# A nanobody against the signal recognition particle 19 kDa protein

The starting design was a nanobody that sat across helices and a strand edge of the signal recognition particle 19 kDa protein from Vulcanisaeta. Every structure and binding change described here came from a prediction model, with nothing measured in the lab.

Target sequence: MDRRDYWIIWTVYFDSSKSRGFGRKVPSNVAIKSPTIDELVKAISNLGLEFEVYGDKKHPGNWFEGPYGYVAVKKESAIRRFGSINKRRLLMLIARELVRIRQSTAQARSS

Starting nanobody: QVQLQESGGGLVQAGGSLRLSCAAAGRTSNMLRWGWFRQAPGKEREFVGTMYLGATNPYYADSVKGRFIISRDNAKNTVYLQMNSLKPEDTAVYYCAARVFSIGRGDVHEYWGQGTQVTVSS

Here is the predicted structure of the unmutated complex.
Amino acid sequence: MDRRDYWIIWTVYFDSSKSRGFGRKVPSNVAIKSPTIDELVKAISNLGLEFEVYGDKKHPGNWFEGPYGYVAVKKESAIRRFGSINKRRLLMLIARELVRIRQSTAQARSS
Amino acid sequence: QVQLQESGGGLVQAGGSLRLSCAAAGRTSNMLRWGWFRQAPGKEREFVGTMYLGATNPYYADSVKGRFIISRDNAKNTVYLQMNSLKPEDTAVYYCAARVFSIGRGDVHEYWGQGTQVTVSS
């Protein structure tokens, strides 16, 4: 993987339980509490992007248990999908999709 | 509710190759990723590899890395395990698994196939 072609997106970027000094990259009002790698992958996939997934190397047989991991998003796919875009704008799109997924899941459960 | 069906198991000589398939049916829209596992007689189930739906890269256990290849056909809801350079130690029942995302905070349902026997003779 040529890392110059990718934006690296960590779960902590979207974690409302963390301050910006502890890794959050989006405003708290668009963050969610304790996002998982599964949720991050779902959000990025829903945006129609090309990506690779990397989990915790110490425990590979555990289905990436816990929130640790990152997604490498191919920059070209984001530009092709959204036009002129930078990493900060992409993070906001992912954050809004994460919020949408949480709200959608909660509503389906209560119905 | 997702139903998984493995196929392609059998008897093969050491050094040979075999391709397993796993087809998913049912409510597949919230599937997040595929997993391959195996269980040899008298041993605990062992992780083999995984691939997220939508991702371009699989992830493998060290014992099979470089010999096994996971691929998928999303239109058919099918994942494959290409097993090359097989060793007697690869003898096991191989299971396909899927994780299906159902709620926002780590509530994930796992579905398992019935398994398919792979026997590697020396």
């Amino acid at each position: 993987m040529d890392r110059r072609d990718y934006w690296i997106i960590w779960t902590v970027y979207f974690d409302s339980s963390k301050s910006r000094g502890f890794g959050r990259k989006v405003p708290s009002n668009v963050a969610i509490k304790s996002p998982t790698i599964d949720e991050l992958v779902k959000a990025i996939s829903n945006l129609g992007l090309e990506f690779e997934v990397y989990g915790d190397k110490k425990h590979p047989g555990n289905w990436f248990e816990g929130p640790y991991g990152y997604v490498a998003v191919k920059k070209e796919s984001a530009i092709r999908r959204f036009g002129s875009i930078n990493k900060r704008r992409l993070l906001m799109l992912i954050a809004r999709e994460l919020v949408r997924i949480r709200q959608s899941t909660a509503q389906a459960r209560s119905s | 509710q997702v139903q998984l069906q493995e196929s392609g198991g059998g008897l093969v000589q050491a050094g040979g190759s075999l391709r397993l398939s796993c087809a998913a049916a049912g409510r597949t829209s919230n599937m997040l990723r595929w997993g391959w596992f195996r269980q040899a007689p008298g041993k605990e189930r062992e992780f083999v590899g995984t691939m997220y739906l939508g991702a371009t890269n699989p992830y493998y256990a060290d014992s099979v890395k470089g010999r096994f290849i996971i691929s998928r056909d999303n239109a058919k809801n099918t994942v494959y395990l290409q097993m090359n350079s097989l060793k007697p130690e690869d003898t096991a029942v191989y299971y396909c698994a899927a994780r299906v995302f159902s709620i926002g905070r780590g509530d994930v349902h796992e579905y398992w196939g019935q398994g398919t026997q792979v026997t590697v003779s020396s």

Residues are numbered sequentially along each chain, without an antibody numbering scheme. The binder's CDR2 ran beside the target's F51–V53 strand, while its Y52 reached over to target D38. Binder R33, F37, A97 and R99 gathered around target W63. Binder L32 lay against target D38 and K42, and binder F101 against target E39 and I101. All edits were to the binder.

## CDR2 and the strand edge

The first step, N57H, replaced an asparagine that rested on target E52 and hydrogen-bonded to the V53 backbone. Its predicted effect on binding, judged against the starting design, was a reduction. H57 made a backbone hydrogen bond to E52, but the V53 bond disappeared, as did the backbone pairing of binder T56 with target F51. The ring may have disturbed the loop's alignment with the strand.

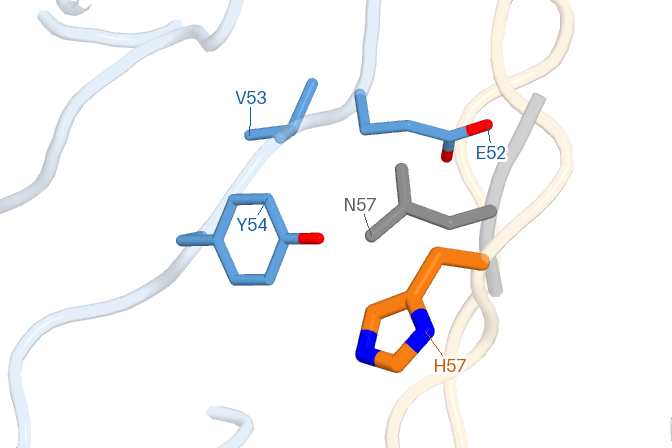
N57H beside target E52, V53 and Y54, with the old side chain gray, the new one orange and target residues blue. In every panel, a dashed line is a polar contact in that particular model; some don't hold up in repeat predictions, and the text doesn't count them.

Y52R replaced a tyrosine that hydrogen-bonded to target D38 and lay against V41, V53 and F64. According to the model, it likely diminished binding greatly. No reliable pose emerged. Arginine could in principle pair with D38, but it probably could not stand in for a ring on this hydrophobic patch.

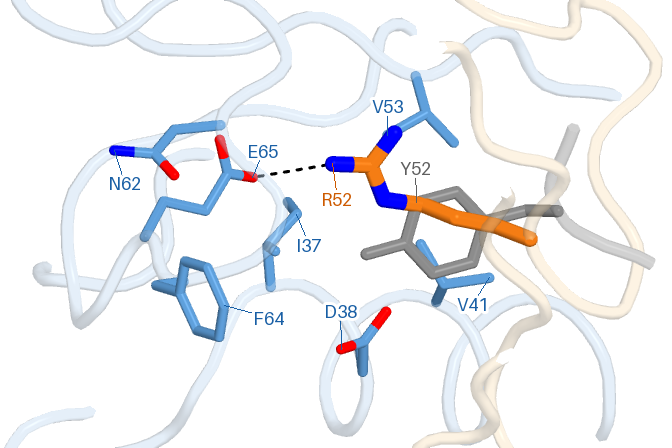
Y52R with target D38, V41, V53 and F64.

G54K added a side chain where glycine had only grazed target S45 and F51. Predicted affinity turned out higher, and this became the running best. K54 settled against both residues, and binder I103 gained contact with target S104. The lysine's long hydrocarbon stem plausibly covered surface that glycine left bare.

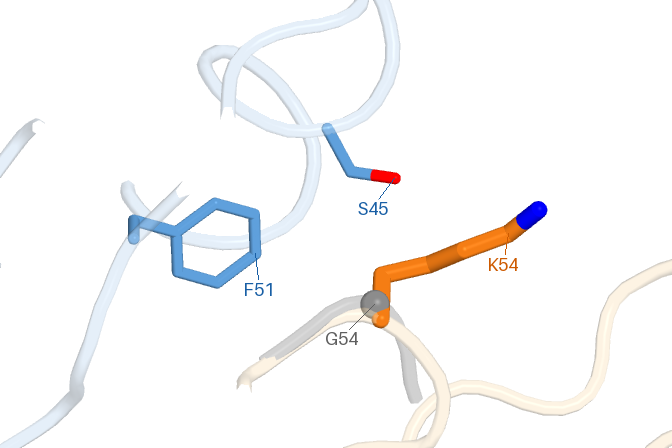
G54K with target S45 and F51.

N57F+G104I changed the asparagine beside target E52 and V53, along with a CDR3 glycine that skimmed target A108. With these edits included, the binder was expected to underperform the running best. F57 contacted E52 and I104 still only brushed A108. Binder T56 traded its hydrogen bonds with target F51 for bonds with E52. The resemblance to N57H suggested that a ring at 57 shifted the loop, though G104I may have contributed.

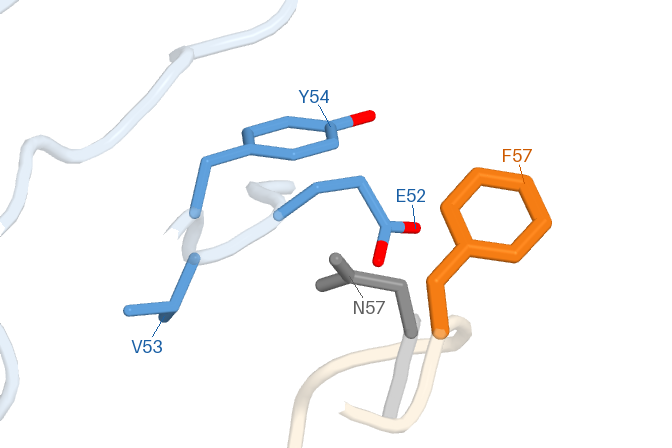
N57F with target E52, V53 and Y54.

## Around target W63 and D38

T50V+I103A changed a threonine that hardly reached target W63 and an isoleucine resting on target S104. With both in place, the modelled target was engaged better than by the running best, so the pair was kept. V50 packed against W63, while A103 only grazed the target's last helix. Binder R33, F37 and A97 left W63, R33 met target D38, and binder F37 and F47 reached target F64. Valine probably suited this aromatic patch better than polar threonine, but neither edit was tested alone.

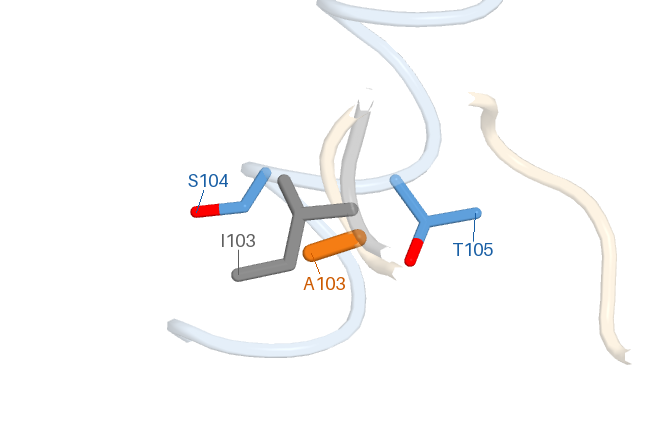
I103A with target S104 and T105.

L32I+R33S+K54G altered a leucine on target D38, an arginine that touched F64 and formed a salt bridge with D38, and the lysine on S45 and F51. The computed effect on binding, relative to the running best, was a large reduction. I32 stayed on D38, but S33 and G54 made only glancing contact with the target, and binder Y52 lost its D38 hydrogen bond. Weaker anchoring at D38 likely added to the cost of removing K54.

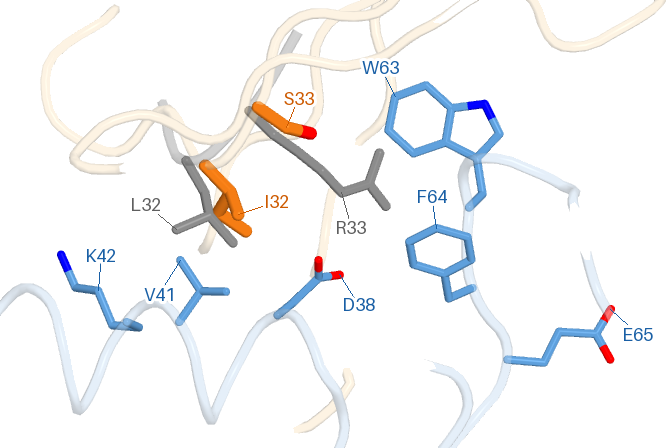
R33S and L32I with target D38, K42, W63 and F64.

R33Y+R99N+G106W replaced both arginines bridging to target D38, of which R99 also paired with E65, and a glycine with a backbone hydrogen bond to target R109. The model indicated that binding was likely much diminished. It could not place the binder with confidence. Losing positive charge opposite the acidic residues was a plausible cause, although the bulky tryptophan could also have interfered.

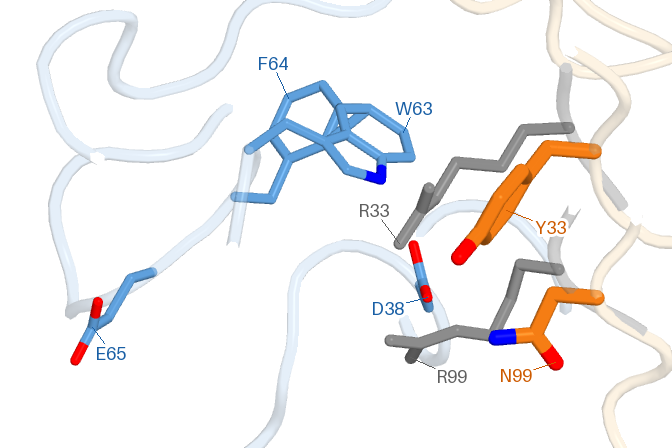
R33Y and R99N with target D38, W63, F64 and E65.

## CDR3 and the last helix

G106E changed only the glycine bonded to target R109. Computed affinity came out essentially unchanged, and the running best stayed. E106 found no lasting contact, which suggested that the R109 bond was dispensable here.

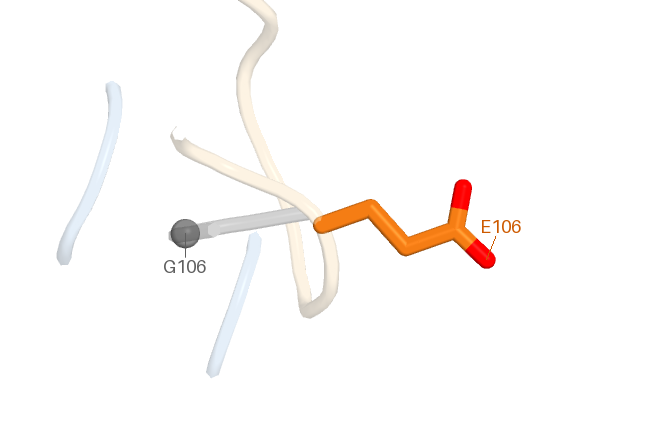
G106E, with the old binder laid onto the new pose and no target residue close enough to draw.

K54G+R105S+E110V removed the lysine on target S45 and F51, an arginine skimming A108 and R109, and a glutamate near the like-charged E65. A binder carrying this set was predicted to fall far short of the running best. G54 and S105 merely brushed the target, V110 had no stable partner, and binder Y52 again lost its D38 bond. Any relief of charge repulsion apparently failed to offset the losses.

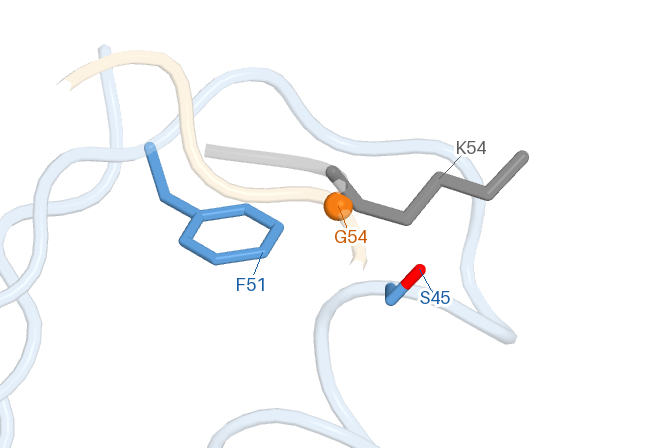
K54G with target S45 and F51.

## Along CDR2

Y52M replaced the tyrosine that bonded to target D38 and covered V41 and V53. With methionine there, the target was predicted to be engaged far worse than by the running best. No dependable pose was found. Taken with Y52R, this suggested that the site needed a rigid ring and a hydrogen-bond donor together.

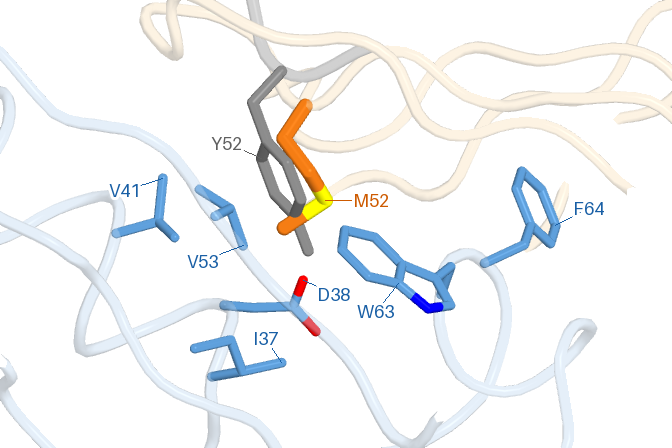
Y52M with target D38, V41, V53 and F64.

Y59H changed a tyrosine lying on target Y54, G55 and W63. Against the running best, the modelled effect was a reduction in binding. H59 kept Y54 and W63 and added a hydrogen bond to the V53 backbone, but left G55. The new bond perhaps could not repay the loss of tyrosine's broader surface.

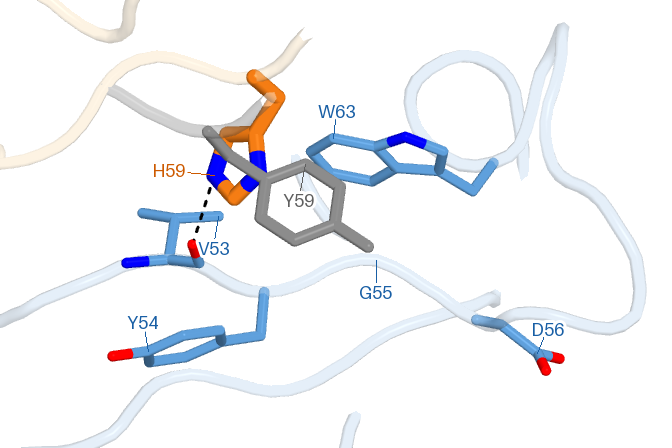
Y59H with target V53, Y54, G55 and W63.

T56L+G104S+V108T changed a threonine that touched target E50 and bonded to the F51 backbone, the glycine near target A108, and a valine with no regular partner. By the model's account, the set likely enhanced binding, and it became the running best. L56 preserved the backbone pairing while spreading over target E50, F51, E52 and K74. Binder T108 hydrogen-bonded to target R109, binder F101 gained a backbone bond to target K42, and the new serine made only light contact. Wider packing and the added bonds may both have helped, but their shares could not be separated.

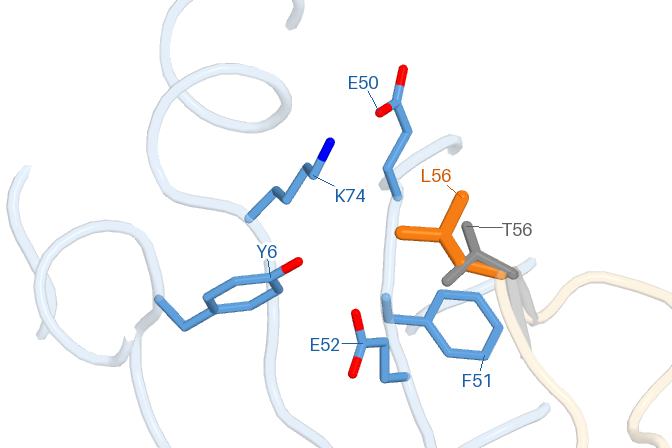
T56L with target E50, F51, E52 and K74.

## The D38–K42 helix and the neighboring strand

F101L replaced a phenylalanine that spanned target D38, E39, K42 and I101 and made that backbone bond to K42. Expected affinity turned out lower. L101 retained only its packing on K42, while binder A103 left target I101, and binder G106 and T108 lost their bonds to R109. The large ring probably steadied CDR3 between the helices.

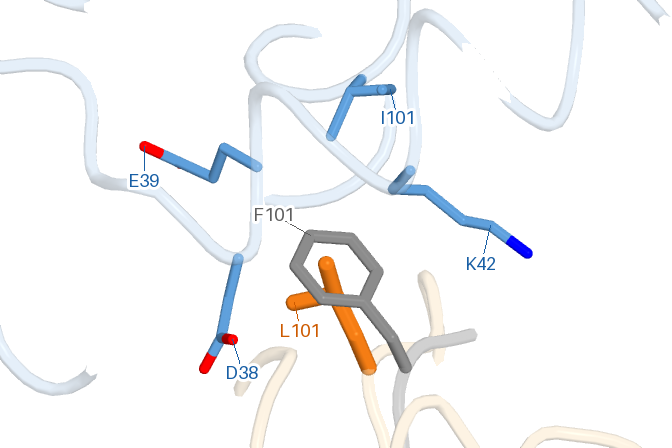
F101L with target D38, E39, K42 and I101.

L32Y+Y52W+Y59L changed the leucine on target D38 and K42, the tyrosine bonded to D38, and the tyrosine on Y54, G55 and W63. With these included, the binder was expected to trail the running best badly. Y32 and W52 both hydrogen-bonded to D38, and L59 touched V53 and W63. However, binder R33 stopped packing on D38, and binder F47 and V50 left W63. Larger rings may have crowded the site, though the contacts did not clearly explain so large a drop.

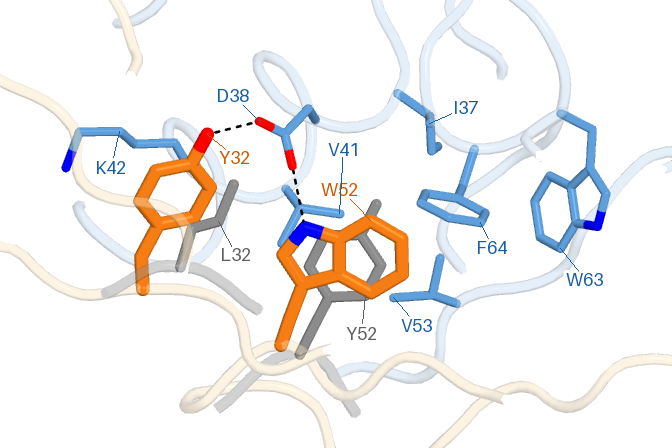
Y52W and L32Y with target D38, V41, K42, V53 and F64.

L32K+L56E+N57Q replaced the leucine on target D38 and K42, the leucine across E50–E52 and K74, and the asparagine now bonded to E52. In the prediction, this variant engaged the target much worse than the running best did. Its pose was unresolved. E56 would have faced target E50 and E52, and K32 would have neighbored K42, so repulsion was a reasonable but unproven explanation.

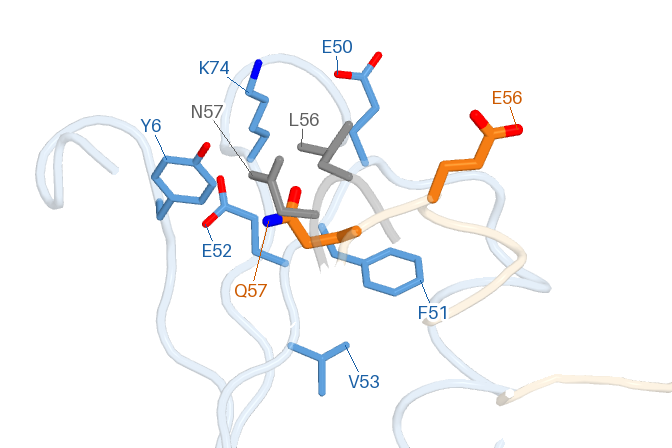
L56E and N57Q near target E50, F51, E52 and K74, with the variant laid onto the earlier design's pose.

K54G+D107E removed the lysine on target S45 and F51 and lengthened an aspartate that had no consistent contact. The predicted effect relative to the running best was weaker binding. G54 only grazed F51, E107 remained unpartnered, and the bonds from binder F101 to target K42 and binder T108 to target R109 disappeared. Since G54K alone had helped, its reversal was the likelier cause.

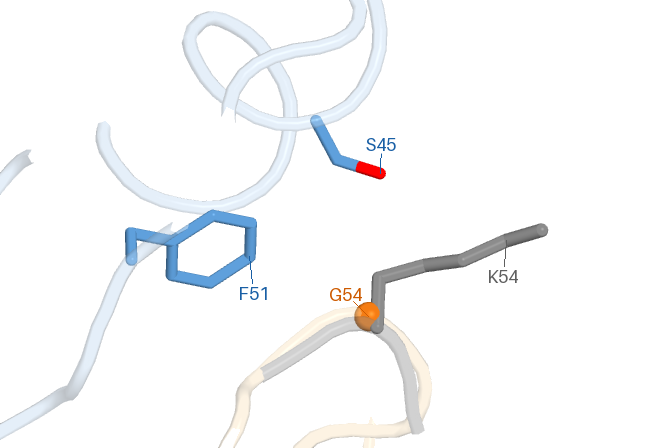
K54G with target S45 and F51.

## What the target wants from a binder

The best design overall carried T50V+G54K+T56L+I103A+G104S+V108T. It had a confidently modelled interface and was predicted to bind far better than the start.

Final nanobody: QVQLQESGGGLVQAGGSLRLSCAAAGRTSNMLRWGWFRQAPGKEREFVGVMYLKALNPYYADSVKGRFIISRDNAKNTVYLQMNSLKPEDTAVYYCAARVFSASRGDTHEYWGQGTQVTVSS

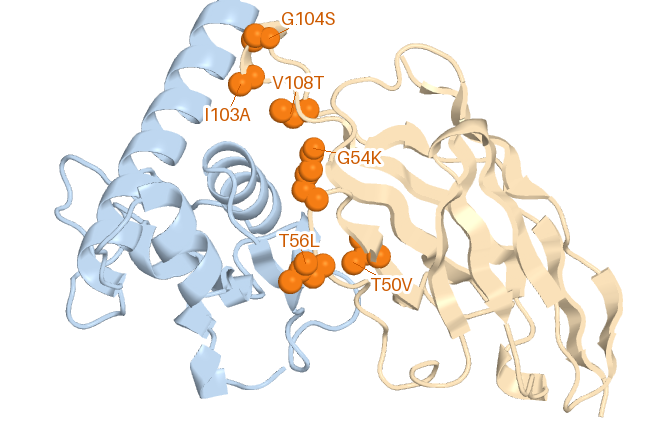
The whole final complex, with the target pale blue, the binder pale orange and side chains that differ from the start as orange spheres.

The predictions favored a well-anchored target D38, with binder Y52 bonding to it while covering target V41 and V53, and binder R33 and R99 supplying positive charge. Along the strand, they favored a long side chain such as lysine at binder 54, asparagine at 57 and intact backbone pairing with target F51. Large aromatics suited binder 59, by target Y54 and W63, and binder 101, between the helices. Hydrophobic V50 on target W63, L56 across the strand and a polar T108 by target R109 were also favored, but only within grouped edits.

The predictions argued against replacing binder Y52, shrinking 59 or 101, returning 54 to glycine or putting a ring at 57. Less certainly, they disfavored removing the arginines facing target D38 or placing an acid at binder 56, beside target E50 and E52.